# Side-chain swaps in a minibinder against the Bacillota Veg protein

The site on the Veg protein from Bacillota posed a problem of mixed chemistry. Its strands and loops placed hydrophobic side chains beside exposed backbone groups and charged residues, so a partner had to cover nonpolar surface while compensating polar groups for the water they lost. All structures and binding verdicts here came from computation, not from experiment.

Target sequence: MKRSEALTAIRNEVEEIIGKKVQLKADKGRKRIVTREGYIESTFPNLFTVRVTNDFDENLTVSYTYSDVLTSTVQIKVVS

Starting 80-residue minibinder: DDELEEELLALVKSIASLAKASGELPGDEVTKVYEEFKNGKASPEEVKKFFKKNRKDYEVSDELAKHFDIVEEIVEELLQ

Here is the predicted structure of the unmutated complex.
Amino acid sequence: MKRSEALTAIRNEVEEIIGKKVQLKADKGRKRIVTREGYIESTFPNLFTVRVTNDFDENLTVSYTYSDVLTSTVQIKVVS
Amino acid sequence: DDELEEELLALVKSIASLAKASGELPGDEVTKVYEEFKNGKASPEEVKKFFKKNRKDYEVSDELAKHFDIVEEIVEELLQ
Repeated sequence: MKRSEALTAIRNEVEEIIGKKVQLKADKGRKRIVTREGYIESTFPNLFTVRVTNDFDENLTVSYTYSDVLTSTVQIKVVS
Repeated sequence: DDELEEELLALVKSIASLAKASGELPGDEVTKVYEEFKNGKASPEEVKKFFKKNRKDYEVSDELAKHFDIVEEIVEELLQ
């Protein structure tokens, strides 16, 4: 499968879960893993957004690329 | 390209959200850039220049640095 086809497939999968609660485990580099919970908000050509709540009940909007999903730099699990 | 501009807008909103929560950037200034771009008062190039300057002036996390890289990529696509 070509890389462009794989990225399109990932975008389609993320589109199917818009509005659903997810857990995201993201590699921030230097072997640090950050776990976030939130809702898939919107999809765009290269990235999607997730609305997450930090430890202080503040809402954040975080962006991830489809390439991040393809390389497992971010891993998504639907938790609803 | 309207889709790319919408994507850039969403990304700047994400950066503003993260900056306010972390204190890594002057959150009020980032929010102002978001509003100016949203209202058509700032160009994609002005947005890129703002984040390039702030990356130099502030030590940002790897996560924010990645967002800045994506800003540059989107702006380059818009200018093609």

The binder met the target through helices 1 and 4. Each trial applied swaps to the best design so far, called the reference, and was judged against it.

## Helices 1 and 4 against the target's strands and loops

Trial 1 combined Ala21Met in helix 1 with His67Arg in helix 4. Ala21 had rested against target Leu60, and His67 had hydrogen-bonded to the backbone of target Ser63. The modelled interface improved, and both swaps entered the reference. Met21 still met Leu60, while Arg67 kept the backbone bond and added a hydrogen bond to the Ser63 side chain and a salt bridge to target Asp68. Arginine's reach and charge may have helped, but the pose also shifted, and neither swap was tested alone.

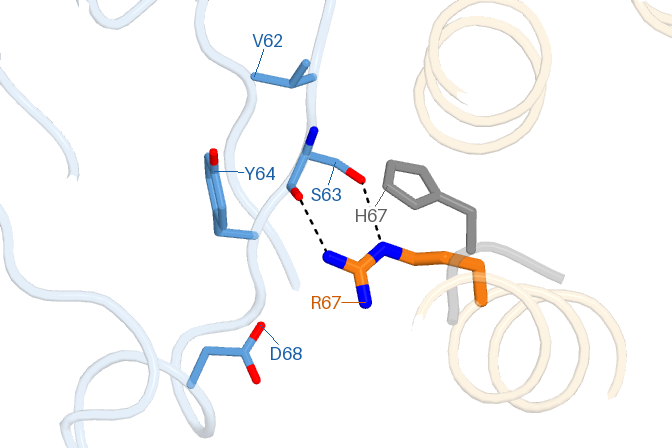
His67Arg near target Val62, Ser63, Tyr64 and Asp68, with the old side chain gray, the new one orange and target residues blue. Here and below, any dashes link polar atoms that lie close in one sampled model; the discussion ignores those that don't recur across predictions.

Trial 2 introduced Glu7Trp and Lys13Ser in helix 1. Glu7 had lain against target Phe44, Pro45, Asn46 and Leu47, hydrogen-bonding to the Asn46 side chain and the backbone of Asn46 and Leu47. Lys13 had touched target Thr61. The variant was far less likely to bind, by the model, and could not be placed reliably. A bulky indole may have been unable to replace glutamate's polar contacts, although the swaps were not separated.

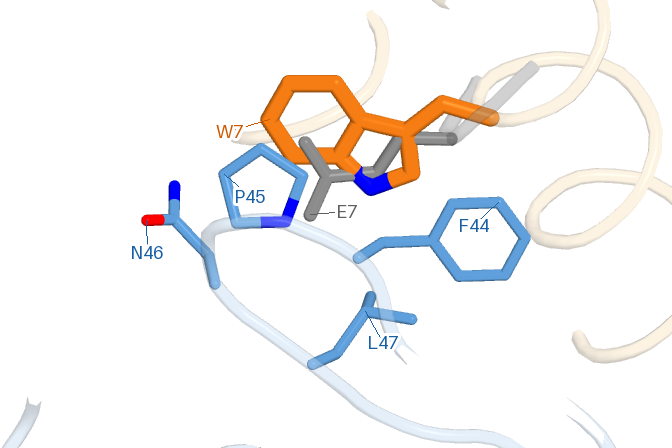
Glu7Trp beside target Phe44, Pro45, Asn46 and Leu47.

Trial 3 paired Glu6Phe with Ser14His on the same helix. Glu6 had only grazed target Phe44, whereas Ser14 had sat against target Thr61, Val62 and Ser63, hydrogen-bonding to the last. The pair was predicted to be highly deleterious. No dependable arrangement of the complex emerged, so contacts could not explain the loss.

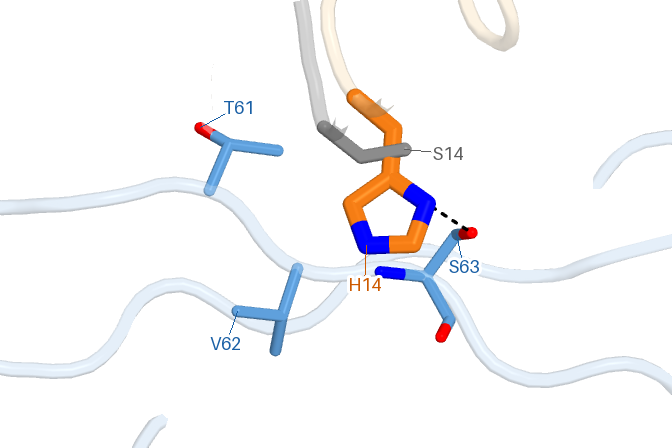
Ser14His beside target Thr61, Val62 and Ser63.

In trial 4, Ser17Asn replaced a helix 1 serine that touched target Leu60 and hydrogen-bonded to the backbone of target Thr61. The variant was expected to be a weaker binder. Asn17 kept these contacts, but binder Glu7 lost its packing against target Asn46 and its bond to the Leu47 backbone. The larger amide may have nudged the helix out of position.

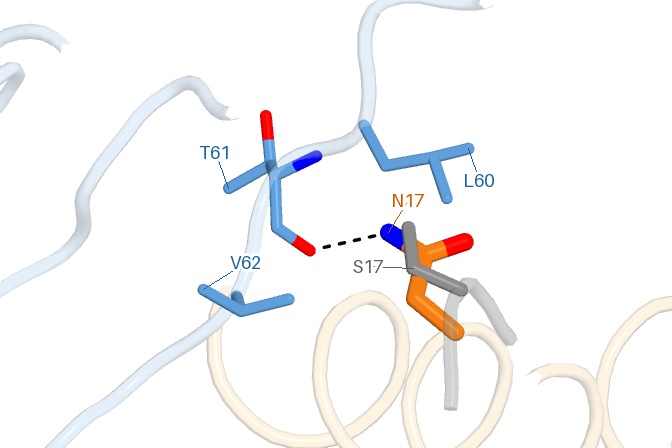
Ser17Asn with target Leu60, Thr61 and Val62.

## Helix 3 and the contact face of helix 1

Trial 5 made Lys48Leu in helix 3, where the lysine had no persistent contact with the target. The swap was predicted to be neutral and was not retained. Leucine likewise found no steady partner, consistent with a position outside the interface.

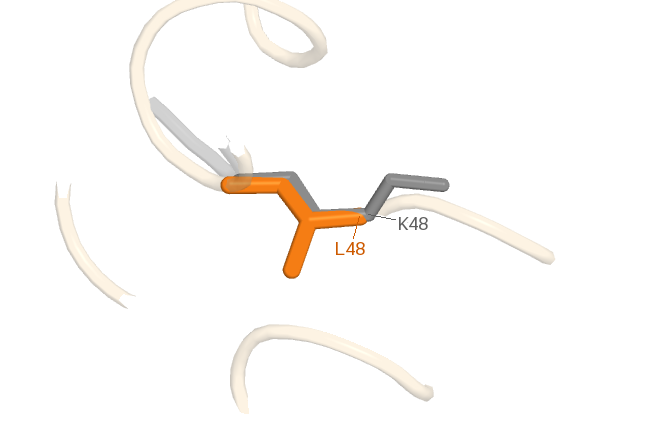
Lys48Leu, with no target residue near enough to be drawn.

Trial 6, Glu7Asp, shortened the side chain that spanned target Phe44 to Leu47 without changing its charge. The modelled interface deteriorated sharply. Asp7 still touched target Pro45 and bonded to the Asn46 side chain, but the backbone bonds and remaining packing disappeared, as did the salt bridge from binder Glu3 to target Arg11. Negative charge was apparently insufficient without glutamate's reach.

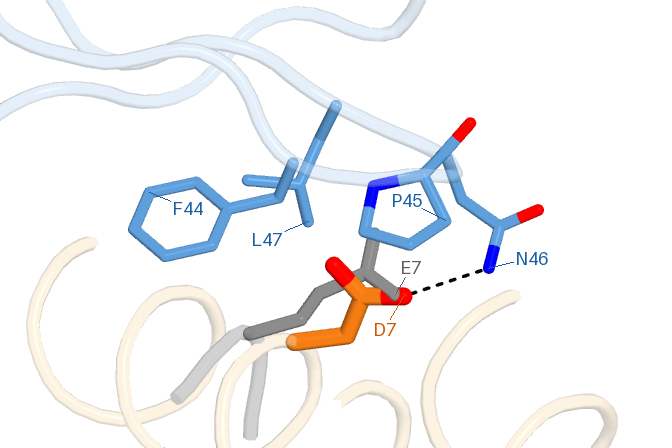
Glu7Asp with target Phe44, Pro45, Asn46 and Leu47.

In trial 7, Ala10Ser added a hydroxyl to a helix 1 methyl group that lay against target Phe44. This was predicted to be harmful. Ser10 remained against the ring, so the likely cost was placing a polar group on a surface that offered little in exchange for its bound water.

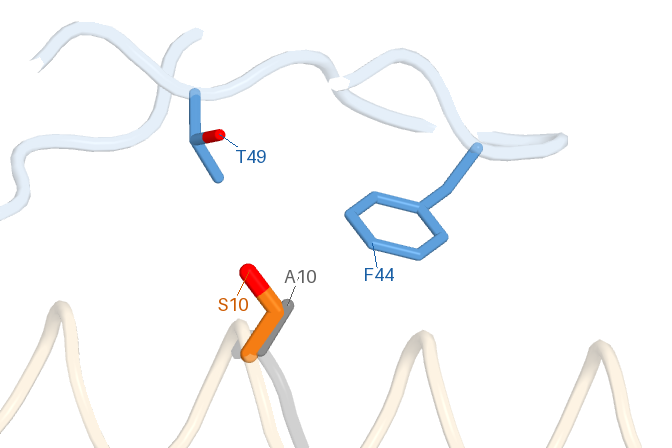
Ala10Ser near target Phe44 and Thr49.

Trial 8 made Ser14His alone, replacing the serine that faced target Thr61, Val62 and Ser63. The result was expected to be a much weaker binder. His14 preserved the packing and hydrogen-bonded to both the side chain and backbone of Ser63, so the contacts did not account for the decline. The ring may have been too large for so close an approach, and this swap could have sufficed for the loss in trial 3.

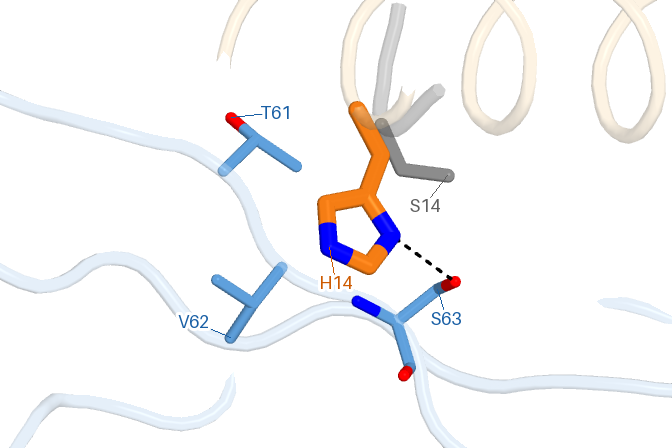
Ser14His facing target Thr61, Val62 and Ser63.

Trial 9 combined Glu7Ala and Lys20Gln. Glu7 had bonded to target Asn46 and Leu47, while Lys20, further along helix 1, had merely brushed target Glu58. By the model, binding became far less likely, and no trustworthy pose was found. Removal of the glutamate's hydrogen bonds was the more plausible cause, given how little Lys20 had touched.

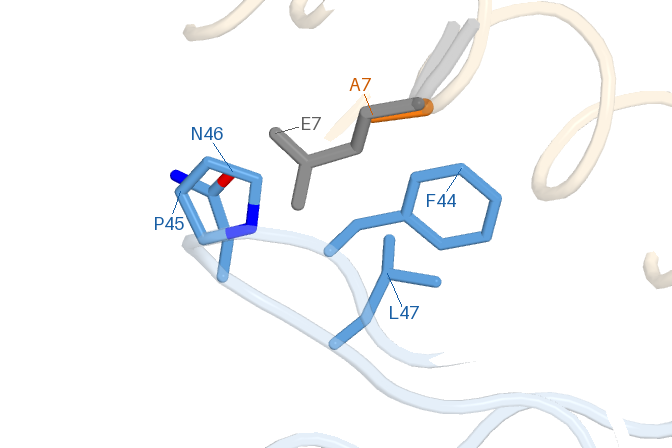
Glu7Ala near target Phe44, Pro45, Asn46 and Leu47.

Trial 10 brought in Glu7Leu and Ser14Ala, replacing side chains that bonded around target Asn46 and at target Ser63, respectively. Together they were predicted to be very harmful. The binder's placement was uncertain, perhaps because neither nonpolar replacement could form side-chain hydrogen bonds. Their separate effects were unknown.

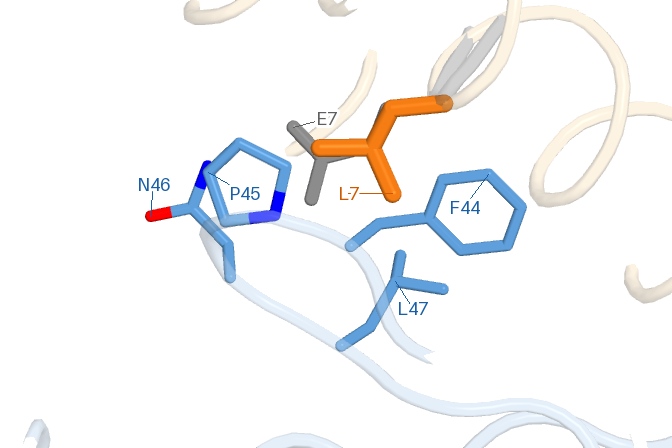
Glu7Leu, superimposed on the reference pose, with target Phe44, Pro45, Asn46 and Leu47.

## Charged contacts and the surface around target Leu47

In trial 11, Lys66Arg altered a helix 4 residue that formed a salt bridge with target Asp68. The swap was predicted to be harmless but offered no gain, and the reference kept lysine. Arg66 made only glancing contact with target Asp27, Asp68 and Thr73. The original bridge may have mattered little, or the retained positive charge may have been enough.

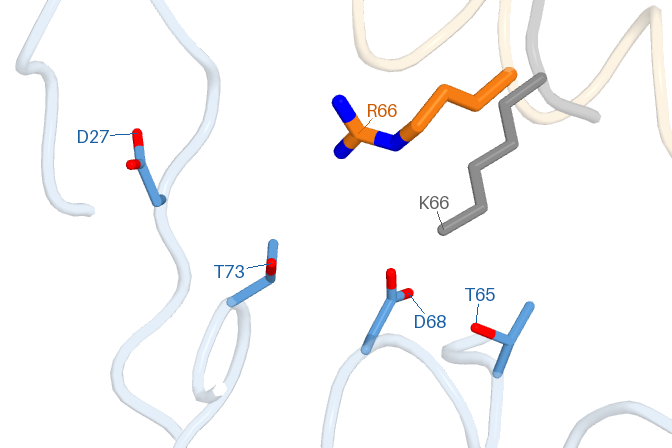
Lys66Arg among target Asp27, Thr65, Asp68 and Thr73.

Trial 12 made Glu3Asn and Glu7Val near the start of helix 1. Glu3 had paired with target Arg11 and touched Pro45, next to the contacts of binder Glu7. The modelled interface deteriorated greatly. Asn3 had no lasting contact, and Val7 touched target Phe44 and Leu47 without hydrogen bonding. Nonpolar packing again seemed a poor substitute at position 7, though the lost salt bridge could have contributed.

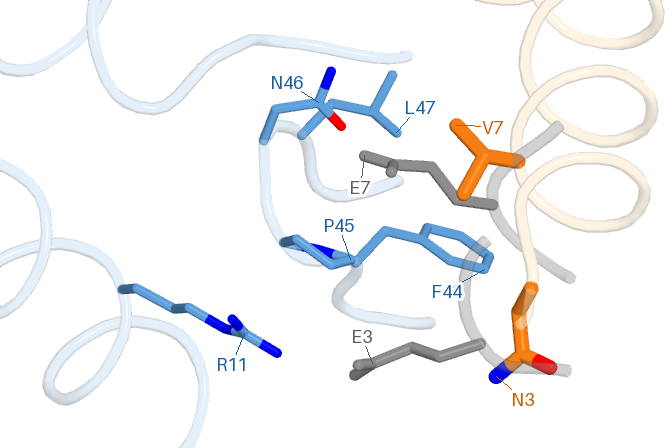
Glu7Val and Glu3Asn with target Arg11 and Phe44 to Leu47.

Trial 13, Leu11Val, shortened a hydrophobic helix 1 residue that leaned on target Leu47. The variant was expected to be a much stronger binder and became the reference. Val11 only skimmed target Leu47 and Ser63, but binder Ser14 gained a bond to the Ser63 backbone, and binder Glu63 gained packing against target Lys28 and a salt bridge to Arg36. Meanwhile, binder Glu3 lost its bridge to target Arg11, and binder Glu7 lost contact with target Pro45 and its bond to the Leu47 backbone. The smaller side chain may have let the helices settle more favorably against the strands.

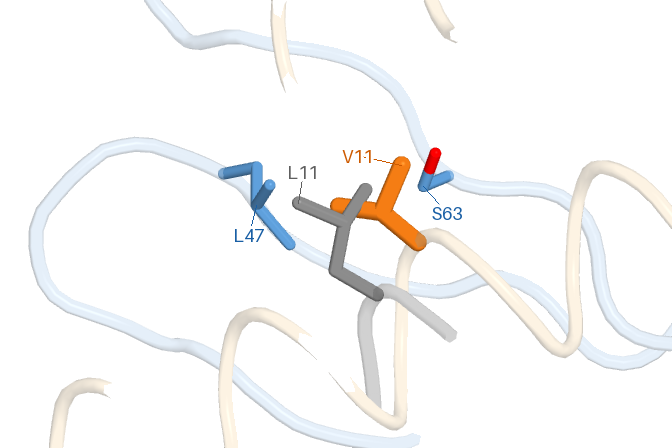
Leu11Val beside target Leu47 and Ser63.

Trial 14 combined Glu7Gln and Lys13Leu. In the new reference, Glu7 touched target Phe44, Asn46 and Leu47 and bonded to the side chain and backbone of Asn46, while binder Lys13 lay against target Thr61. The combination was predicted to be neutral and was not carried forward. Gln7 kept the backbone bond, and Leu13 still met Thr61. Length and hydrogen bonding may therefore have mattered more than charge at position 7, although compensation by Leu13 could not be excluded.

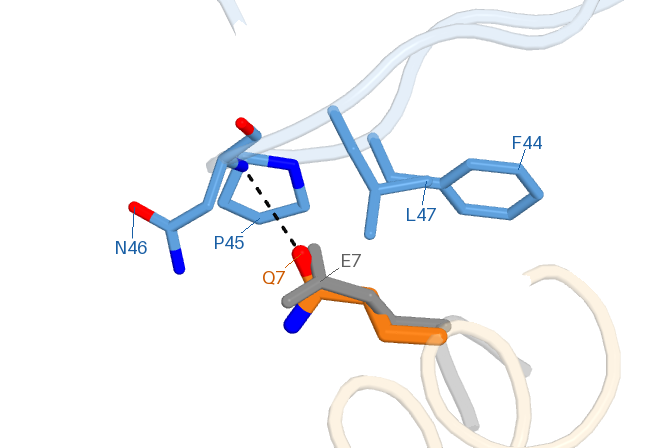
Glu7Gln alongside target Phe44, Pro45, Asn46 and Leu47.

## The surroundings of target Leu60, Lys28 and Arg36

In trial 15, Met21Arg replaced the methionine resting against target Asp55 and Leu60. The swap was predicted to be strongly deleterious. Arg21 formed a salt bridge with Asp55 and still touched Leu60, while binder Glu63 lost its packing against target Lys28. The new ion pair possibly failed to repay the cost of bringing a charge beside the leucine.

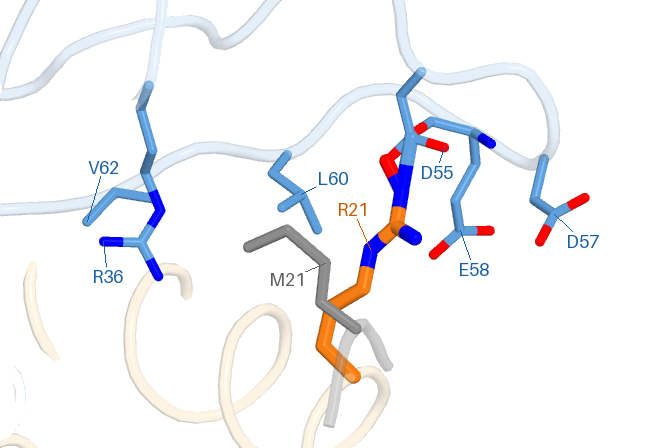
Met21Arg near target Arg36, Asp55, Asp57, Glu58, Leu60 and Val62.

Trial 16 applied Ser17Asn to the Val11 reference, where the serine touched target Leu60 and Thr61 and bonded to the Thr61 backbone. The model made this variant much less likely to bind. Asn17 retained the bond and the Leu60 contact but no longer packed against Thr61, and binder Glu6 parted from target Phe44. As in trial 4, extra bulk here seemed to disturb the helix's earlier turns.

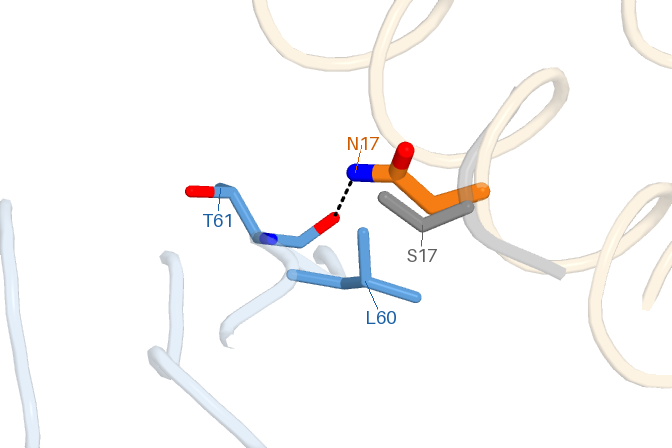
Ser17Asn beside target Leu60 and Thr61.

Trial 17 made Glu63Phe in helix 4, where the glutamate touched target Lys28 and formed a salt bridge with Arg36. The modelled interface deteriorated severely. Phe63 lay against target Lys28 and Tyr64, but the bridge was gone. Aromatic packing probably could not replace an acidic group between basic side chains.

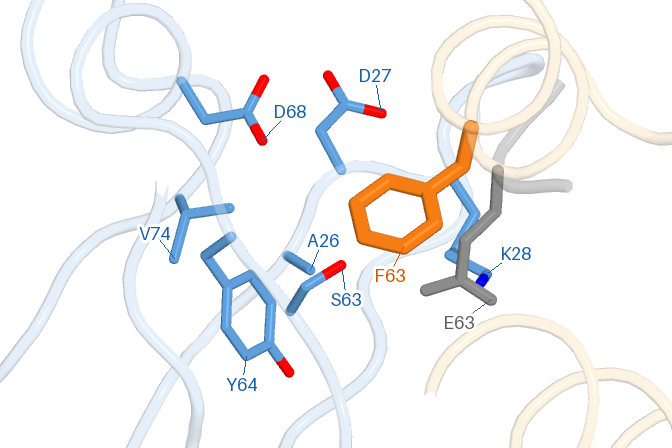
Glu63Phe near target Asp27, Lys28, Ser63, Tyr64 and Asp68.

## The interface as a whole

The best design came from trial 13 and carried Ala21Met, His67Arg and Leu11Val. Its interface was modelled with confidence, and it was expected to be a far stronger binder than the starting design.

Final sequence: DDELEEELLAVVKSIASLAKMSGELPGDEVTKVYEEFKNGKASPEEVKKFFKKNRKDYEVSDELAKRFDIVEEIVEELLQ

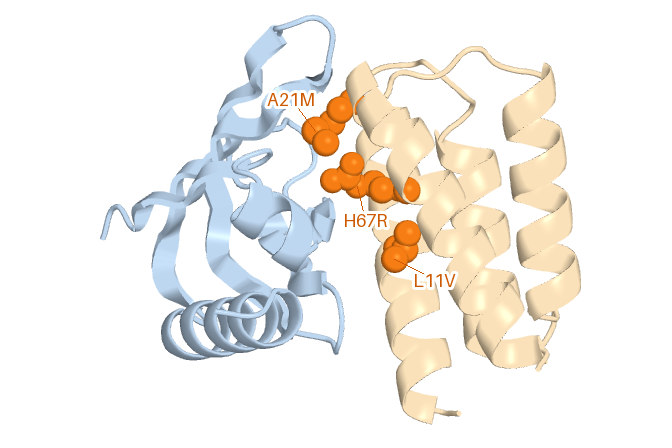
The final complex, with the target pale blue, the binder pale orange and the side chains changed from the start as orange spheres.

The predictions favored a helix 1 that presented small side chains to the target: alanine at position 10 against Phe44, valine rather than leucine at 11 near Leu47, and serines at 14 and 17 bonding to the backbone at Ser63 and Thr61. They also favored a long polar residue at 7, glutamate or possibly glutamine, reaching the backbone of target Asn46, and methionine over arginine at 21 against target Leu60. On helix 4, the preferred design had glutamate at 63 facing target Lys28 and Arg36, a basic residue at 66 near target Asp68, and arginine at 67 bonding to the backbone of target Ser63.

The predictions disfavored histidine at 14, asparagine at 17, a hydroxyl at 10 and phenylalanine at 63, along with every variant that put a shorter or nonpolar side chain at 7.